Biochemist: The target is an Hpt domain-containing protein from an unclassified Paracoccus.

Target sequence: MLDWGRIHELREEVGEDEFSLILDLFLDEVEGVVMRLAGREPARLASDLHFLVGCARNLGFRSFDRICVRSERLACNDRADEIRLDELIACYASSKRALFQGLQADQLGEGRWRA

Starting binder: SRRVRQLLHVLGVILAILRNRAEEVGDPRITRLYEEAERIYNEVVRINADQETLMYALNPFVSALLEARSIRRAAQ

Structural biologist: All structures and outcomes here are computed predictions, not laboratory measurements.

Biochemist: The first variant changes the binder from H to N at position 9 and R to H at position 69. H9 hydrogen-bonds to target E18; R69 touches target E9 and forms salt bridges with E12 and E13. Does predicted affinity stay intact?

Structural biologist: No, it drops sharply, so the starting binder remains our reference. Neither replacement keeps a steady contact, and the binder shifts, perhaps because two helices lose anchors together.

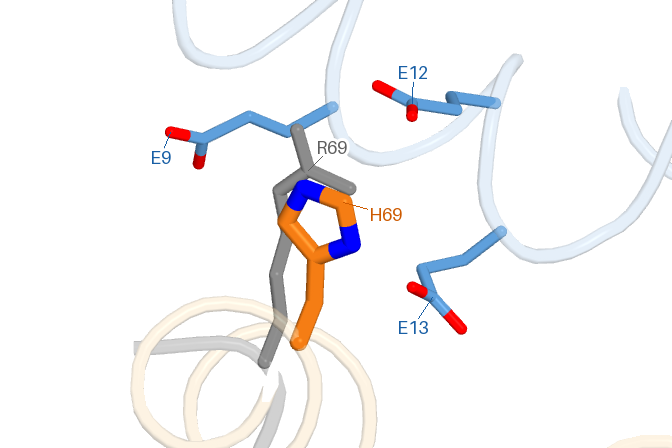
R to H at position 69 near target E9, E12 and E13, with the old side chain gray, the new orange and target residues blue. Dashes in these pictures mark polar contacts in a single prediction; some don't hold up in repeat predictions, and the text doesn't count them.

Biochemist: Binder Q6 lies against target L21 and L25, and binder L58 against target F26. Do Q to V at position 6 and L to S at position 58 strengthen or weaken the complex?

Structural biologist: They greatly weaken the modelled complex, leaving no reliable placement. Small, polar serine probably covers F26 poorly, though either mutation could be responsible.

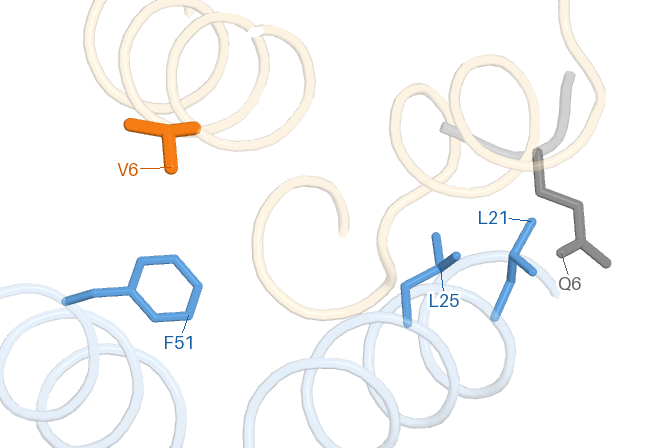
Q to V at position 6, overlaid on the earlier pose, with target L21, L25 and F51.

Biochemist: Binder Q51 only grazes target E29, while R69 pairs with target E12 and E13. With Q to R at position 51 and R to V at position 69, is binding less or more avid?

Structural biologist: More avid in the prediction, making this the reference. R51 forms a salt bridge with target E29, plausibly the gain. V69 rests against target E9 and E13, so the old bridges there appear dispensable.

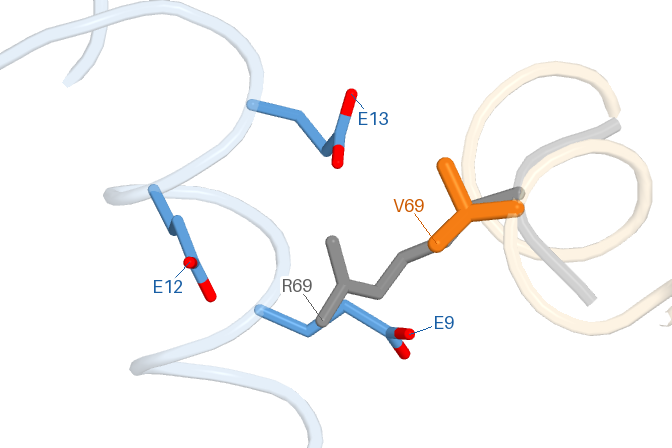
R to V at position 69, with target E9, E12 and E13.

Biochemist: Binder Q6 now touches target L21, and L65 meets target E13. What do Q to A at position 6 and L to E at position 65 do?

Structural biologist: They weaken predicted binding severely. A6 still touches target L21, but E65 puts negative charge beside target E13, suggesting repulsion.

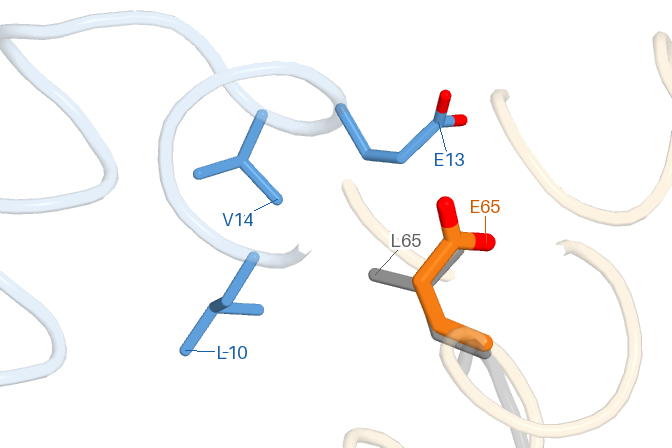
L to E at position 65, with target L10, E13 and V14.

Biochemist: Briefly: L to I at position 7 and I to Y at position 17, which contact target L25 and V14 respectively?

Structural biologist: No notable predicted effect; the reference stays. I7 retains the L25 contact. Y17 hydrogen-bonds to target E13 while binder R21 loses its bridge there, possibly an even trade.

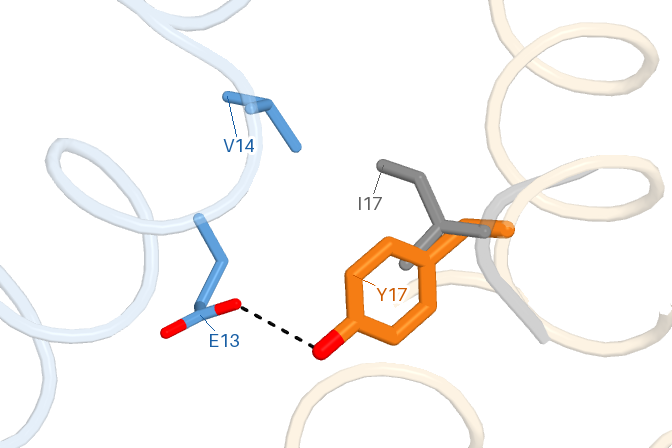
I to Y at position 17, with target E13 and V14.

Biochemist: Binder L7 meets target L25, and V62 sits against target L10, F26 and N58. Does affinity survive L to F at position 7 and V to R at position 62?

Structural biologist: No, predicted affinity falls steeply, and no convincing arrangement emerges. Long, charged arginine probably fits badly into valine's largely hydrophobic surroundings; phenylalanine may add crowding.

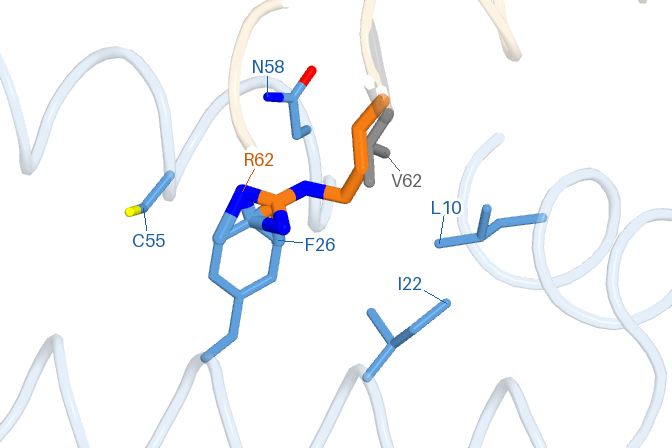
V to R at position 62, with target L10, I22, F26, C55 and N58.

Biochemist: Binder R3 bridges to target D24 and D28; N59 hydrogen-bonds to target N58 and the F51 backbone. Do R to H at position 3 and N to H at position 59 strengthen or weaken the complex?

Structural biologist: They are predicted to weaken it greatly. H3 loses the salt bridges. H59 makes packing contacts but keeps only its backbone hydrogen bond to target N58. Either polar loss could matter.

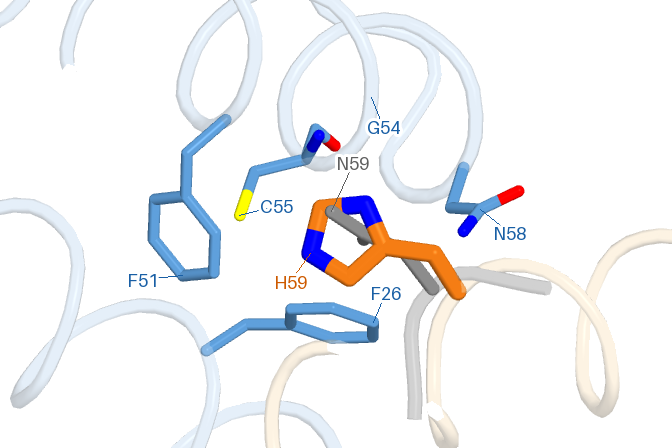
N to H at position 59, with target F26, F51, G54, C55 and N58.

Biochemist: Binder R21 pairs with target E13, and L66 lies against target R6, E9 and L10. Is binding less or more avid with R to I at position 21 and L to Y at position 66?

Structural biologist: More avid, as modelled, and this becomes the reference. I21 scarcely reaches target E13. Y66 contacts target R6, L10 and N58 and hydrogen-bonds to the R6 and N58 backbones. Its ring and hydroxyl may together outweigh the lost bridge.

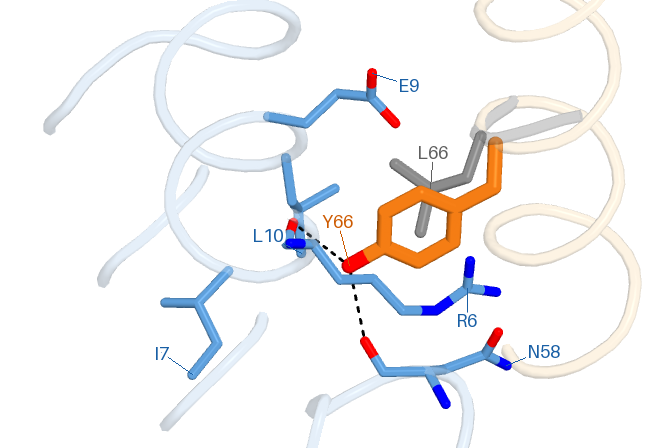
L to Y at position 66, with target R6, I7, E9, L10 and N58.

Biochemist: Binder V10 contacts target L21, I22 and L25; M55 contacts target L25, F26, E29 and F51. What do V to I at position 10 and M to Y at position 55 do?

Structural biologist: They weaken computed binding. I10 additionally reaches target E18, but Y55 loses both phenylalanines, and binder R51 loses its bridge. Flexible methionine may fit here better than a rigid ring.

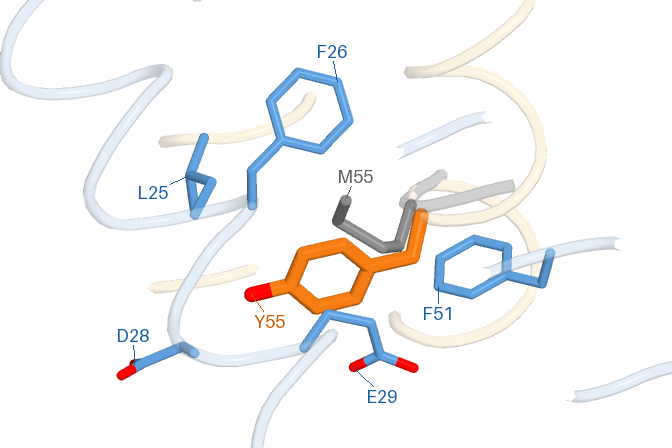
M to Y at position 55, with target L25, F26, D28, E29 and F51.

Biochemist: Binder R3 pairs with target D28, while L65 skims target L10, E13 and V14. Briefly: R to V at position 3 and L to A at position 65?

Structural biologist: Predicted binding suffers. The binder docks differently, with V3 on target E13 and A65 on target L25. The original side chains may help set its orientation.

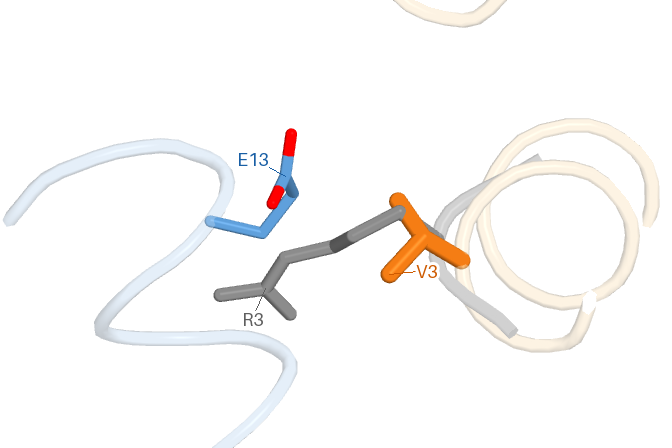
R to V at position 3 near target E13, with the old binder overlaid on the new pose.

Biochemist: Binder R3 and R51 bridge to target D28 and E29 respectively. Do R to K at position 3 and R to Y at position 51 leave affinity intact?

Structural biologist: Yes, expected affinity holds, and the reference is unchanged. K3 preserves its bridge, while Y51 leans on and hydrogen-bonds to target E29, apparently a fair substitute.

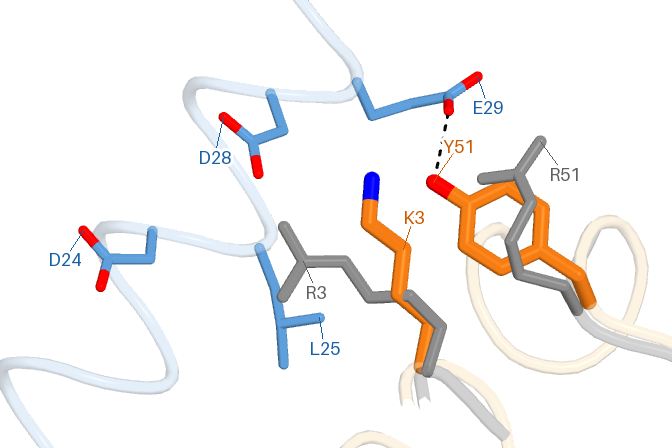
R to K at position 3 and R to Y at position 51, with target D24, L25, D28 and E29.

Biochemist: Binder I17 touches target V14, and E52 pairs with target R44. Do I to W at position 17 and E to A at position 52 strengthen or weaken the complex?

Structural biologist: They weaken the predicted complex. W17 only brushes target E13 and V14, and A52 has no lasting contact. Both the missing bridge and poorer packing could contribute.

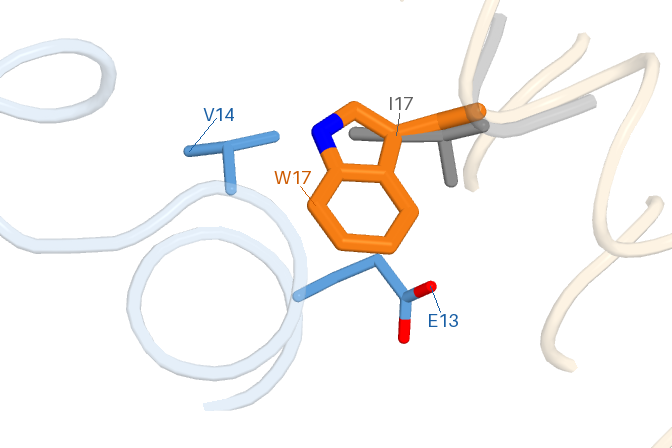
I to W at position 17, with target E13 and V14.

Biochemist: Binder L7 touches target L25; A74 has no steady partner. Is binding less or more avid with L to I at position 7 and A to R at position 74?

Structural biologist: About equally avid by prediction, so neither is kept. I7 still meets target L25 and R74 finds no partner, which likely explains it.

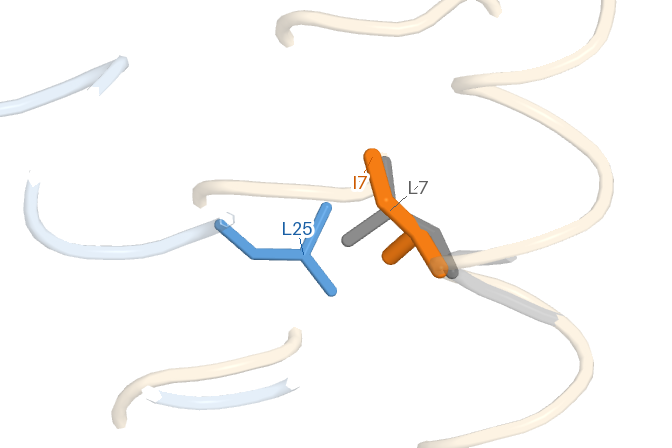
L to I at position 7, with target L25.

Biochemist: Binder Q6 rests on target L21 and L25, and I14 grazes target I22. What do Q to Y at position 6 and I to L at position 14 do?

Structural biologist: They greatly weaken modelled binding. Y6 keeps only target L21, and L14 grazes target V14 instead. These modest contact changes don't explain so large a drop.

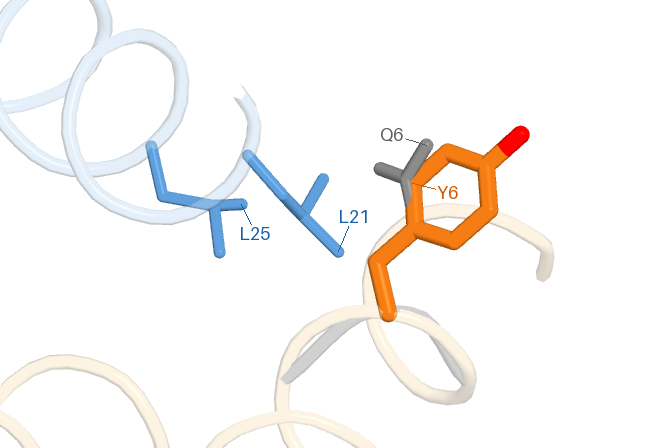
Q to Y at position 6, with target L21 and L25.

Biochemist: Briefly: L to I at position 7 and I to K at position 17, currently against target L25 and V14?

Structural biologist: Essentially no predicted effect, and the reference stands. I7 keeps its contact; K17 touches target E13 and hydrogen-bonds to its backbone. As with tyrosine, a polar contact seems able to replace the V14 packing.

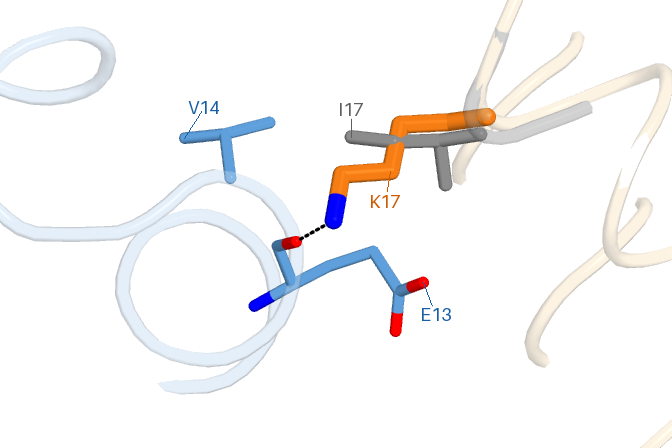
I to K at position 17, with target E13 and V14.

Biochemist: Binder S63 hydrogen-bonds to target N58, and L65 skims target L10, E13 and V14. Is affinity intact after S to G at position 63 and L to D at position 65?

Structural biologist: No, computed affinity plunges, with no dependable docking. Glycine removes the hydroxyl, aspartate may repel target E13, and both could destabilize the helix.

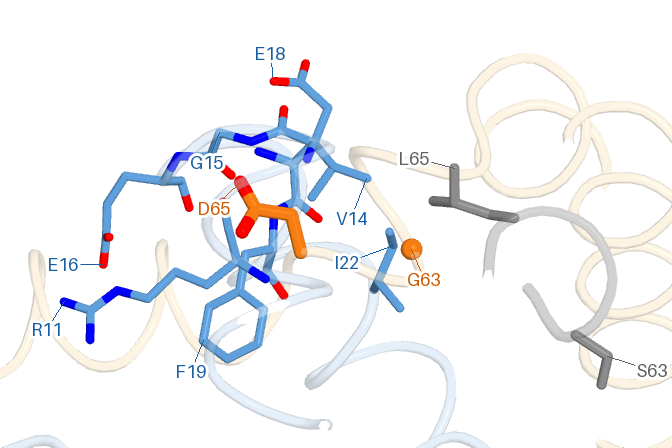
S to G at position 63 and L to D at position 65, overlaid on the earlier pose, with target R11, V14, G15, E16, E18, F19 and I22.

Biochemist: Binder V10 meets target L21, I22 and L25, and S63 bonds to target N58. Do V to M at position 10 and S to N at position 63 strengthen or weaken the complex?

Structural biologist: They weaken it in the prediction. M10 adds target E18 to those contacts, but N63 loses the hydrogen bond. That loss, or extra bulk at position 10, may be responsible.

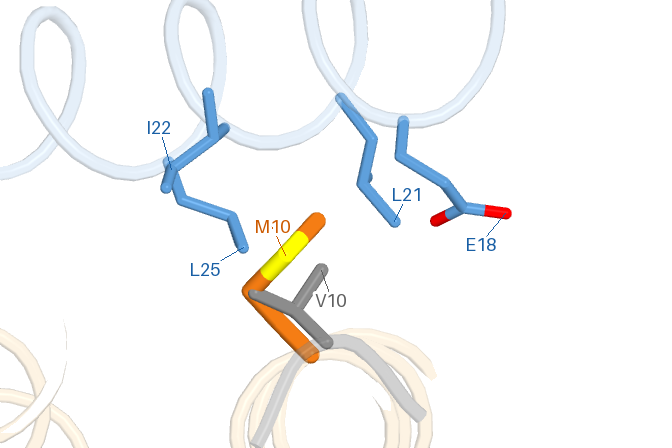
V to M at position 10, with target E18, L21, I22 and L25.

Biochemist: Binder M55 contacts target L25, F26, E29 and F51; Y66 bonds to the target's R6 and N58 backbones. Is binding less or more avid with M to Y at position 55 and Y to H at position 66?

Structural biologist: Far less avid, as predicted. Y55 again misses both phenylalanines, a likely cost. H66 keeps the bond to target N58 but swaps the one to R6 for one to E9, perhaps adding to the damage.

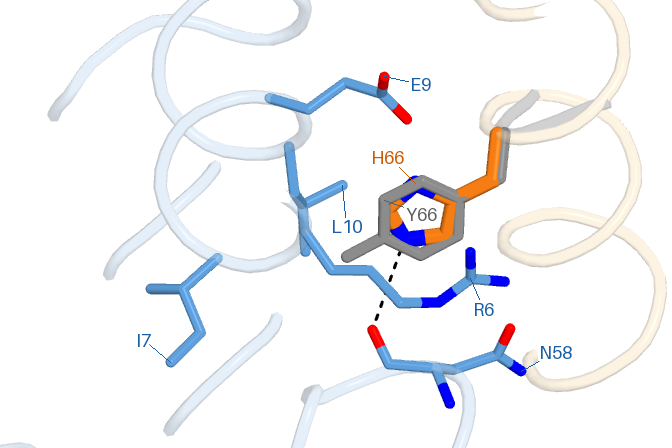
Y to H at position 66, with target R6, I7, E9, L10 and N58.

Biochemist: Which design comes out best overall?

Structural biologist: The one carrying R to I at position 21, Q to R at position 51, L to Y at position 66 and R to V at position 69. It is predicted to bind far better than the start, with a confidently modelled interface.

Its sequence: SRRVRQLLHVLGVILAILRNIAEEVGDPRITRLYEEAERIYNEVVRINADRETLMYALNPFVSALYEAVSIRRAAQ

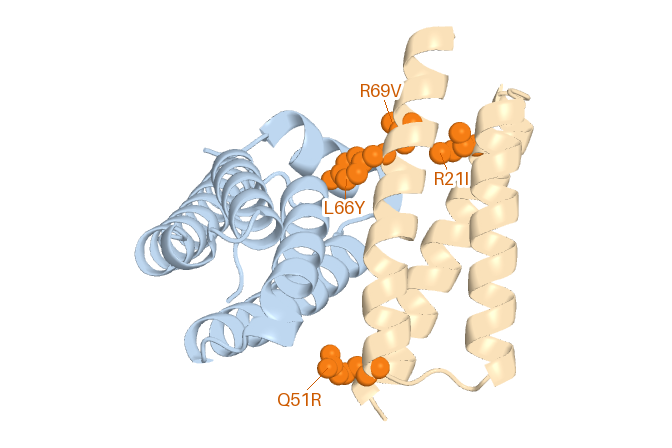
The final complex, with the target pale blue, the binder pale orange and side chains that differ from the start as orange spheres.

Biochemist: What does this target want from a binder?

Structural biologist: Mutations come in pairs here, so individual roles are inferred. The predictions favor a hydrophobic core on the binder's first and third helices: leucine or isoleucine at 7 and compact valine at 10 near target L25, with M55, L58 and V62 around target F26. Beside it, they favor hydrogen bonds from binder N59, S63 and Y66 to target N58.

At the edges, they favor a positive residue at 3 for target D28, arginine or tyrosine at 51 for target E29, and glutamate at 52 for target R44. Position 17 accepts isoleucine, tyrosine or lysine, and valine serves at 69. Binder Q6 and L65 look worth keeping, since every variant replacing either fares worse. The predictions argue against acids at 65, arginine at 62, tyrosine at 55 and serine at 58.